Designing a nanobody against a Parazoarcus communis antitoxin

The target is an antitoxin Xre/MbcA/ParS-like toxin-binding domain-containing protein from Parazoarcus communis. Its site is a largely helical surface, rich in acidic residues, with a short loop.

Target sequence: MCLRDTAAMKLTRRRAMDCETLPDFSRLSEDERASYIDELAHDVWSDSDAAVQYLTTPSKHFGGVSPVDISRSSDGASKVCIQLFRLYYGIFQ

Starting nanobody: QVQLQESGGGLVQAGDSLRLSCAASGRISSSYAMGWFRQAPGKEREFVAGIRLSIGVTHYADFVKGRFTISRDNVKNTVYLQMNSLKPEDTAVYYCAAGPRRGRGSWDGGWDYWGQGTQVTVSS

The two are predicted to dock like this:
């Protein structure tokens, strides 16, 4: 469940953005992880161009790998999810 | 302005495969997705599959997972829907669409451009 499904979902302690309440990434395929992170980034960034820019830009946080590329692994998806949560939480505080 | 043209529909037997194509003319933003929808007689149009053009990330409706695969040919500016193990329930007009899709639960909306549709009929 995504924070942007309803306005009420955005206010529920950011539960949908809390990575501890997200799917067990180890049970998803590489494509399913990437799909989840793509949707989450588009929830955080209101502009599709900005979301894609984030997803495709190599980052020192990820060892020079882009968020979309590292998100194909379970550990990578978790790291990207945490970063997106921090960005979203900071935007709305 | 963008125009989308579907092709590859037809009449097949249950268990067969079909490959639909959607050629785009004109410029589509690299941040856009393209996708496939279908509409059976008497039913609402429903999302089938989508692909984010710049990064190749794919999304599928639950009812077609494992049987359908969406892909893109960057050179031909074309997306494909490979449909395997077809069932009579897959009978519908299939539409191609393009748009900026905005987040979780929004694959049903936000599509700026639509094709005219191609009929797929699966006989038992």
């Amino acid at each position: 469940m995504c924070l942007r499904d309803t306005a009420a979902m955005k206010l529920t302690r950011r539960r949908a953005m809390d990575c501890e309440t997200l799917p067990d990434f180890s049970r998803l395929s590489e494509d399913e992880r990437a799909s989840y992170i793509d949707e989450l980034a588009h929830d955080v960034w209101s502009d599709s161009d900005a979301a894609v820019q984030y997803l495709t830009t190599p980052s020192k946080h990820f060892g020079g790998v882009s968020p979309v590329d590292i998100s194909r692994s379970s550990d990578g998806a978790s790291k990207v999810c945490i970063q997106l949560f921090r960005l979203y939480y900071g935007i709305f505080q | 302005q963008v125009q989308l043209q579907e092709s590859g529909g037809g009449l097949v037997q249950a268990g067969d495969s079909l490959r639909l194509s959607c050629a785009a003319s004109g410029r589509i933003s690299s941040s856009y997705a393209m996708g496939w929808f279908r509409q059976a007689p008497g039913k609402e149009r429903e999302f089938v599959a989508g692909i984010r053009l710049s990064i190749g990330v794919t999304h599928y409706a639950d009812f077609v997972k494992g049987r359908f695969t969406i892909s893109r040919d960057n050179v031909k500016n074309t997306v494909y829907l490979q449909m395997n193990s077809l069932k009579p329930e897959d009978t519908a007009v299939y539409y191609c669409a393009a748009g900026p899709r905005r987040g979780r639960g929004s694959w049903d909306g936000g599509w700026d451009y639509w094709g005219q549709g191609t009929q797929v009929t699966v006989s038992s």

Every structure and outcome here is computed, and none is measured. Numbering runs sequentially along each chain rather than following an antibody scheme. Each variant edits the template, the best nanobody so far, and is compared with it.

1. What follows from p.Ser29Arg/p.Ser106Thr? Prediction: Affinity rises in the model, and both edits enter the template. In CDR1, Ser29 only grazes target Asp49, whereas the longer, positive Arg29 forms a salt bridge. CDR3 position 106 goes from no steady contact to brushing target Arg15. Binder His59 and Trp107 lose hydrogen bonds to target Glu39. Neither edit can be credited alone.

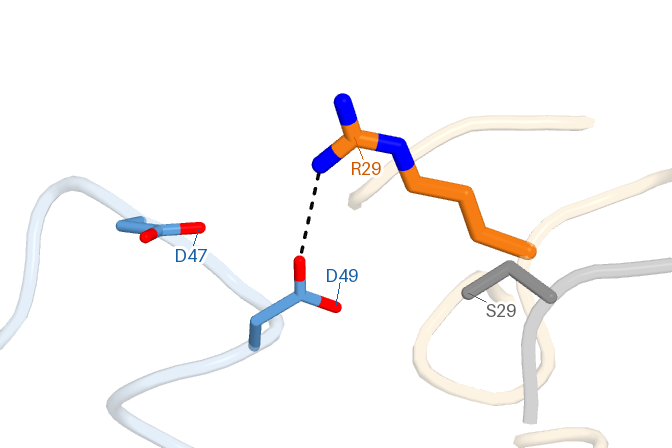
p.Ser29Arg near target Asp47 and Asp49, with the old side chain gray, the new one orange and target residues blue. Throughout, dashed lines are the polar contacts of just the one model drawn; a bond that most other predictions lack is treated as absent in the text.

2. How does p.His59Tyr fare in CDR2? Prediction: It scores below the template. Both rings lie against target Ser35, Asp38 and Glu39, but tyrosine loses histidine's hydrogen bond to Ser35, and binder Val57 stops packing against Asp38. The smaller ring probably fits this polar patch better.

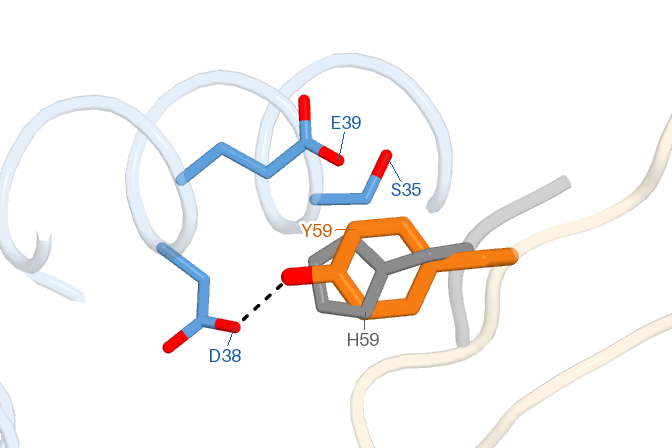
p.His59Tyr beside target Ser35, Asp38 and Glu39.

3. What does p.Ile55Tyr do in CDR2? Prediction: The variant is superior by the score and becomes the template. Isoleucine makes only glancing contacts. Tyrosine packs against target Asp38, Val52, Leu55, Thr56 and Val68 and hydrogen-bonds to Asp38 and His42. A ring tipped with a hydroxyl appears to suit this partly hydrophobic, partly polar pocket.

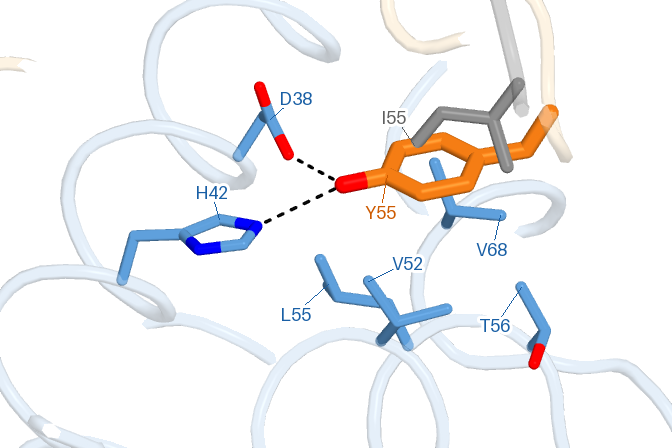
p.Ile55Tyr among target Asp38, His42, Val52, Leu55, Thr56 and Val68.

4. What about p.Arg52Met/p.Tyr55Asp/p.Val57Tyr, all in CDR2? Prediction: Modelled affinity falls sharply, with no reliable placement of the nanobody. In the template, all three positions touch target Asp38, Arg52 through a salt bridge. Removing that positive charge while adding a negative one nearby is plausibly unfavorable.

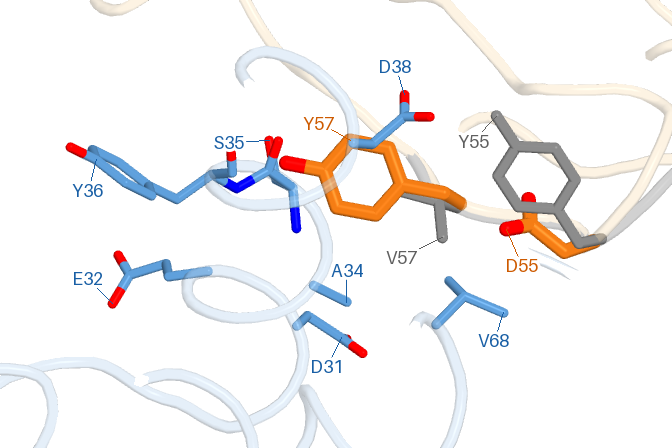
p.Tyr55Asp and p.Val57Tyr laid onto the template's pose, near target Ala34, Ser35, Asp38 and Val68.

5. Where does p.Thr58Ile/p.Arg102Lys/p.Arg104Ser rank? Prediction: It scores below the template. Position 58 skims target Ser35 either way. In CDR3, Lys102 gains a hydrogen bond to the backbone of target Ser46, while Ser104 rests against target Arg15 and gives up arginine's salt bridge with Asp43. That loss may outweigh the gain.

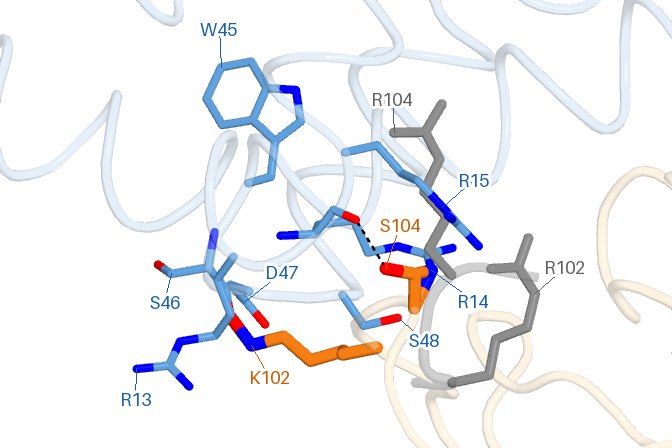
p.Arg104Ser and p.Arg102Lys near target Arg15, Ser46 and Asp47.

6. What happens with p.Ser31Arg/p.Arg52Thr/p.Gly103Gln? Prediction: The variant is far inferior by the score, and its position is uncertain. The template's Ser31, in CDR1, hydrogen-bonds to target Asp49, and its Arg52 engages target Asp38 and His42; Gly103 has no steady partner. Arginine may crowd position 31, while threonine cannot supply a salt bridge.

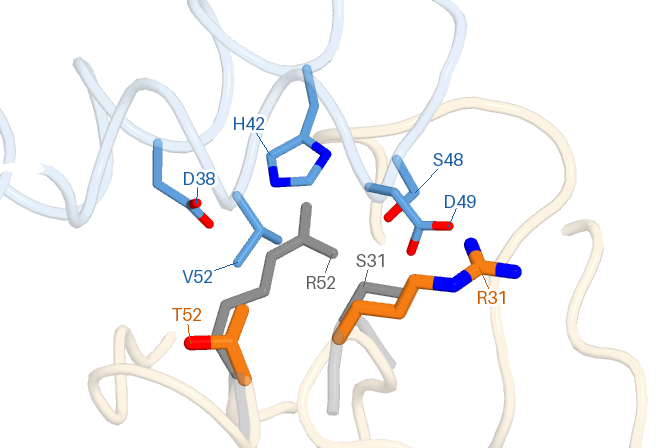
p.Ser31Arg and p.Arg52Thr laid onto the template's pose, near target Asp38, His42 and Asp49.

7. And p.Ser31Arg/p.Ser54Gly? Prediction: Computed affinity falls steeply, and no dependable complex emerges. The template's Ser31 sits against target Asp49 and Val52, while its Ser54, in CDR2, hardly meets Val52. The recurrence of Arg31 suggests crowding, although glycine could also loosen CDR2.

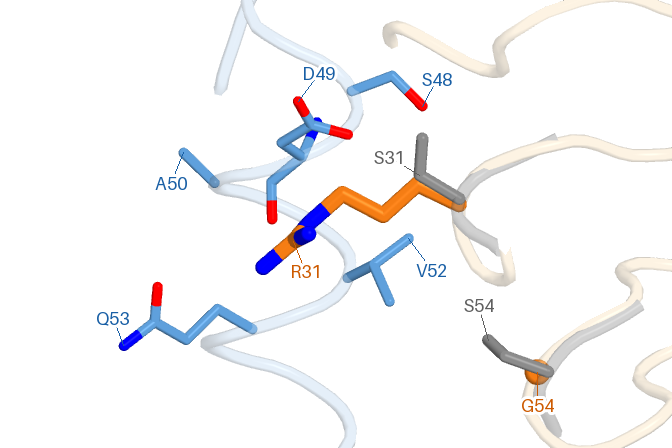
p.Ser31Arg and p.Ser54Gly laid onto the template's pose, near target Ser48, Asp49 and Val52.

8. How does p.Arg29Ser/p.Gly105Ser compare? Prediction: It scores about level, so the template stays. The salt bridge from position 29 to target Asp49 disappears, as does CDR3 position 105's faint touch on target Glu39. The bridge therefore seems dispensable, unless Ser105 compensates.

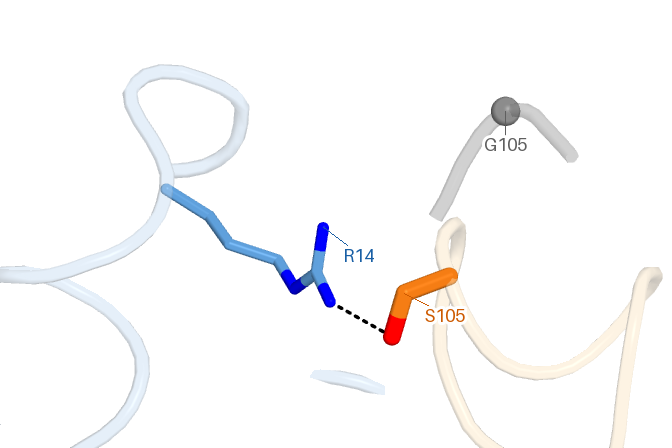
p.Gly105Ser near target Arg14, with the template laid onto the variant's pose.

9. What comes of p.Ser54Glu/p.Pro100Leu/p.Gly109Ser? Prediction: It scores above the template, and all three edits carry forward. Glu54 packs against target Val52, which serine only brushed. In CDR3, Leu100 trades proline's backbone hydrogen bond to target Ser48 for packing there, and position 109 remains without a steady contact. Binder Arg104 and Trp107 gain contacts with target Glu39, although Arg52 loses its hydrogen bond to His42. Closer packing may explain the joint gain.

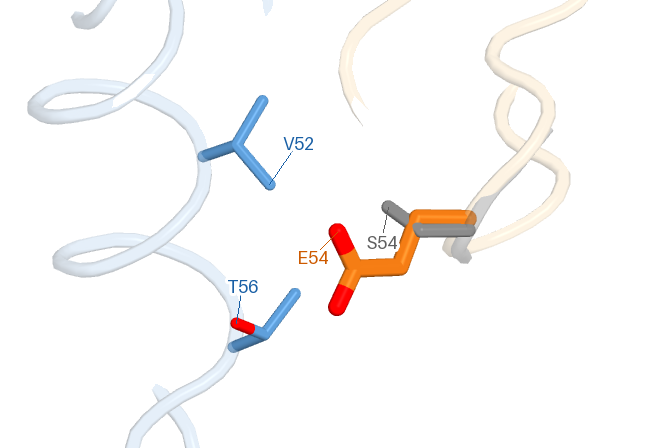
p.Ser54Glu beside target Val52 and Thr56.

10. What is the effect of p.Glu54Gln/p.Gly103Leu/p.Arg104Leu? Prediction: The variant scores far below the template and cannot be placed with confidence. Before editing, Glu54 touches target Val52, and Gly103 and Arg104 lie by target Glu39 and Asp43. Two leucines may be poorly matched to that acidic stretch.

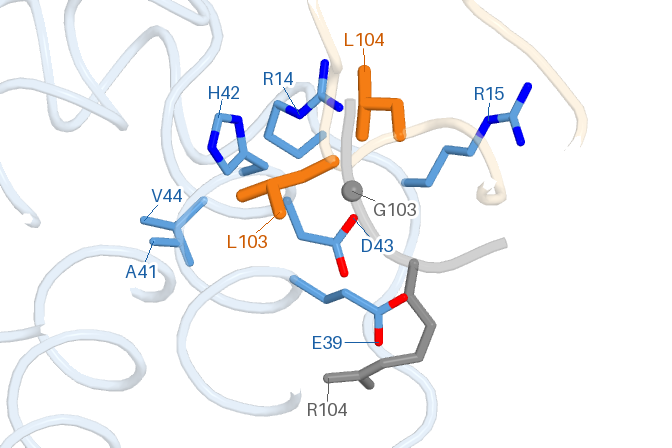
p.Arg104Leu and p.Gly103Leu laid onto the template's pose, near target Glu39, His42 and Asp43.

11. How about p.Arg52Tyr/p.Arg101Asn/p.Arg104Ile? Prediction: Expected affinity falls greatly, leaving the arrangement unresolved. The template's Arg52 pairs with target Asp38, its Arg104 contacts Glu39 and Asp43, and its Arg101 grazes His42 and Ser48. Losing three positive charges probably weakens attraction to this acidic face.

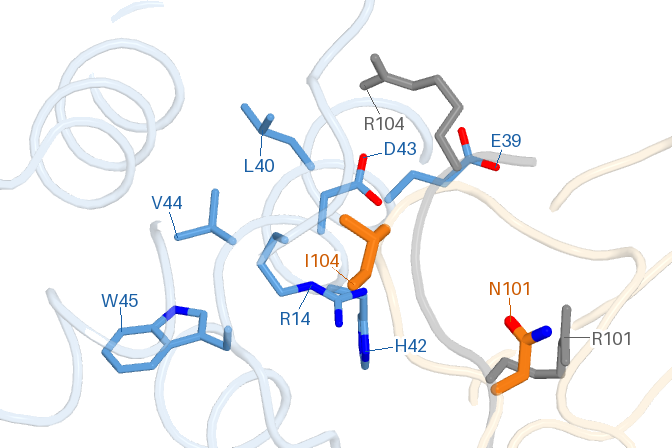
p.Arg104Ile and p.Arg101Asn laid onto the template's pose, near target Glu39, His42 and Asp43.

12. What does p.Val57Ala/p.His59Lys bring? Prediction: It is much inferior by the score. The nanobody shifts, and the smaller Ala57 loses valine's packing against target Ala34 and Ser35. Lys59 forms a salt bridge with target Glu39 but lacks histidine's hydrogen bonds to Ser35 and Asp38. Charge pairing apparently cannot replace the close fit.

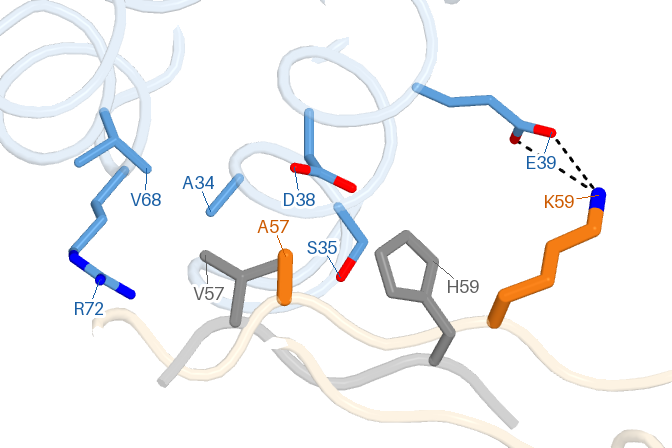
p.Val57Ala and p.His59Lys near target Ala34, Ser35, Asp38 and Glu39.

13. What if p.Tyr55Ile is made alone? Prediction: Modelled affinity falls sharply. Isoleucine loses the hydrogen bonds to target Asp38 and His42 and scarcely reaches the pocket that tyrosine fills. Binder Arg52 regains its bond to His42, evidently too little to compensate. This reversal isolates tyrosine's contribution.

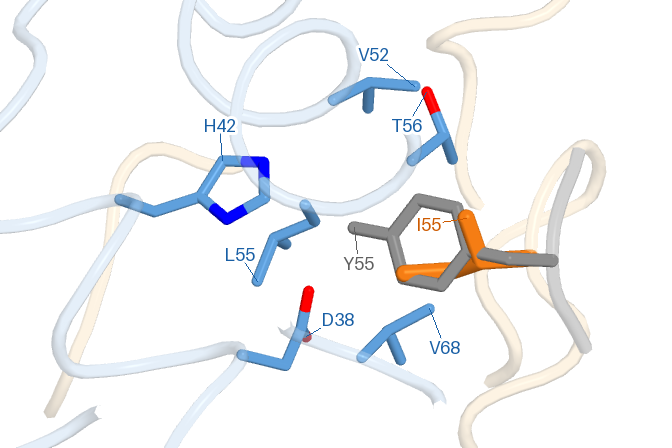
p.Tyr55Ile among target Asp38, His42, Val52, Leu55, Thr56 and Val68.

14. How does p.Arg29Phe/p.Tyr55Trp/p.Gly103Asp perform? Prediction: It scores far lower, without a trustworthy binding geometry. The edits remove the arginine paired with target Asp49, enlarge the pocket's ring and put a negative charge near target Glu39 and Asp43. Their separate effects cannot be distinguished here.

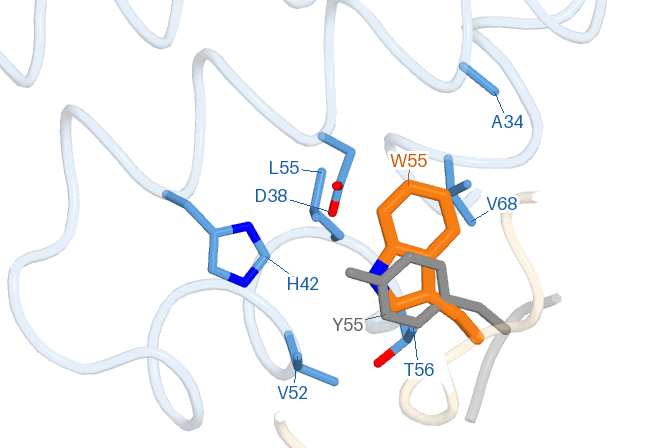
p.Tyr55Trp near target Asp38, His42, Leu55 and Val68.

15. What results from p.Val57Leu/p.Arg104Leu? Prediction: The variant is far inferior by the score. Leu104 touches more than arginine does, packing against target Tyr36, Glu39, Leu40 and Asp43. However, Leu57 loses valine's contact with target Ser35, and binder His59 lets go of Asp38. Disturbing CDR2 or removing the charge may cost more than the packing earns.

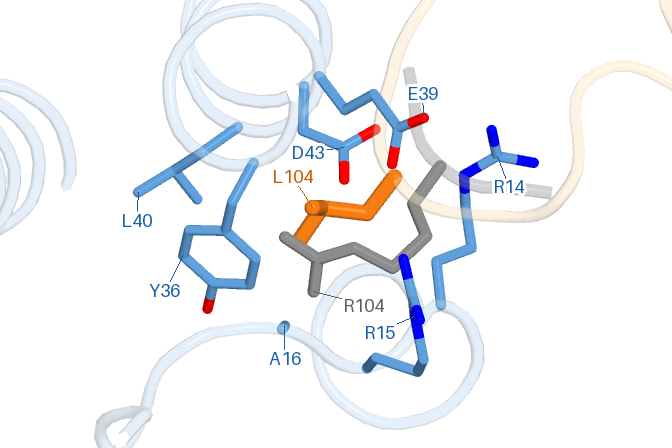
p.Arg104Leu near target Tyr36, Glu39, Leu40 and Asp43.

16. What does p.Tyr55Trp do by itself? Prediction: Computed affinity falls steeply, and the nanobody's placement becomes unreliable. Tryptophan is bulkier and lacks tyrosine's hydroxyl, so it probably cannot reproduce the fit against target Asp38 and His42. This edit alone could account for variant 14.

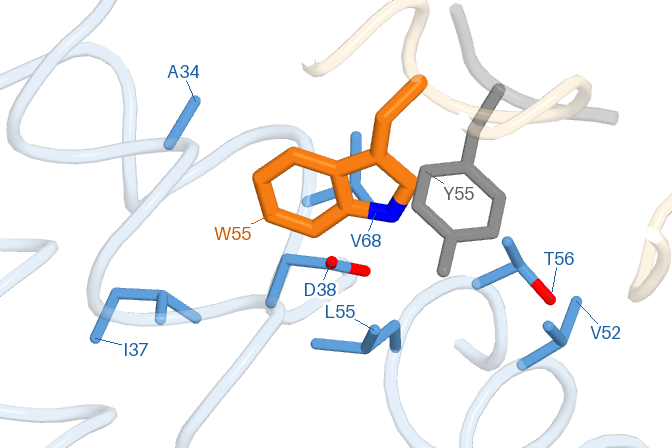
p.Tyr55Trp near target Asp38, Val52, Leu55 and Val68.

17. Where does p.Glu54Ser/p.Tyr55Ile/p.Arg104Leu land? Prediction: It scores far below the template and binds in a different orientation. Ser54 leaves target Val52 to hydrogen-bond with Asp38, Ile55 packs only against Asp38, and Leu104 moves from target Glu39 and Asp43 to Pro23. Given variant 13, losing tyrosine is a likely contributor.

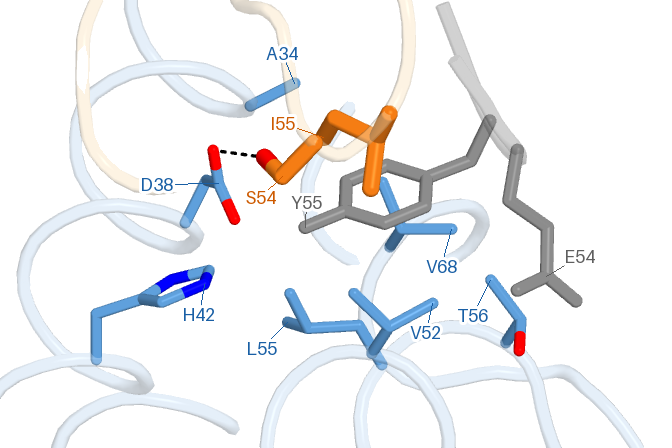
p.Tyr55Ile and p.Glu54Ser near target Asp38, His42 and Val52.

18. What happens with p.Ser31Trp/p.His59Thr? Prediction: Expected affinity falls markedly. The nanobody shifts, with Trp31 resting on target Val52 instead of hydrogen-bonding to Asp49. Thr59 keeps the bond to target Ser35 but loses Asp38 and Glu39. Tryptophan may be too large and threonine too short.

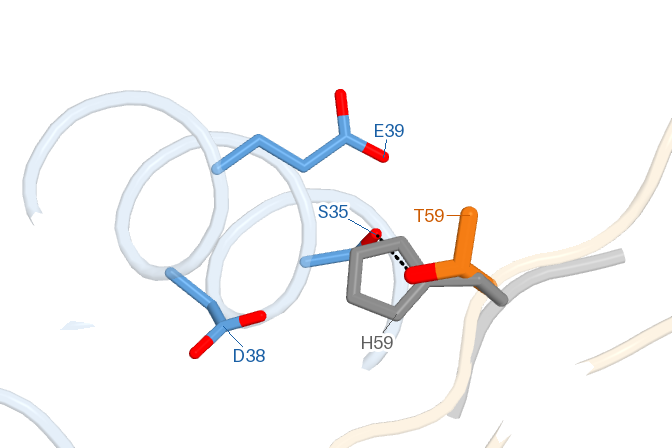
p.His59Thr beside target Ser35, Asp38 and Glu39.

The best design is variant 9, carrying p.Ser29Arg/p.Ser54Glu/p.Ile55Tyr/p.Pro100Leu/p.Ser106Thr/p.Gly109Ser. It scores far above the starting nanobody, with a confidently predicted interface.

Final sequence: QVQLQESGGGLVQAGDSLRLSCAASGRIRSSYAMGWFRQAPGKEREFVAGIRLEYGVTHYADFVKGRFTISRDNVKNTVYLQMNSLKPEDTAVYYCAAGLRRGRGTWDSGWDYWGQGTQVTVSS

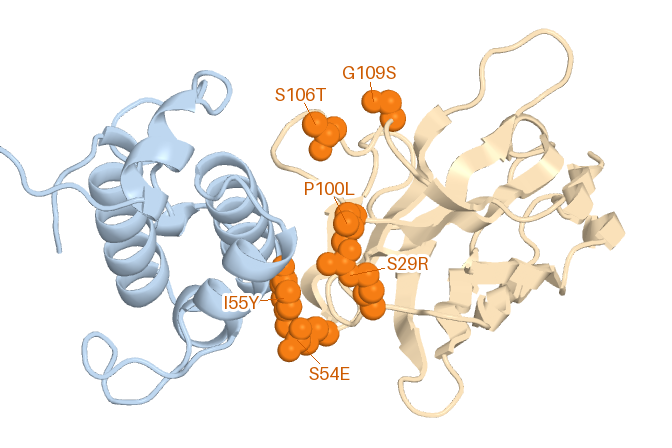
The final complex, with the target pale blue, the nanobody pale orange and side chains that differ from the start as orange spheres.

What does this target want from a binder? The predictions favor a CDR2 fitted closely around target Asp38. Single edits support binder Tyr55, which combines hydrophobic packing with hydrogen bonds, over isoleucine or tryptophan, and the compact, polar His59 over tyrosine.

Combined edits suggest, less firmly, keeping positive Arg52 against target Asp38, compact Val57 against Ala34 and Ser35, small Ser31 at Asp49, and Arg104 beside Glu39 and Asp43. Binder Glu54 and Leu100 add packing, while Arg29 seems optional. The predictions argue against bulk at position 31, stripping arginines from the acidic face, and adding contacts at the expense of CDR2's fit.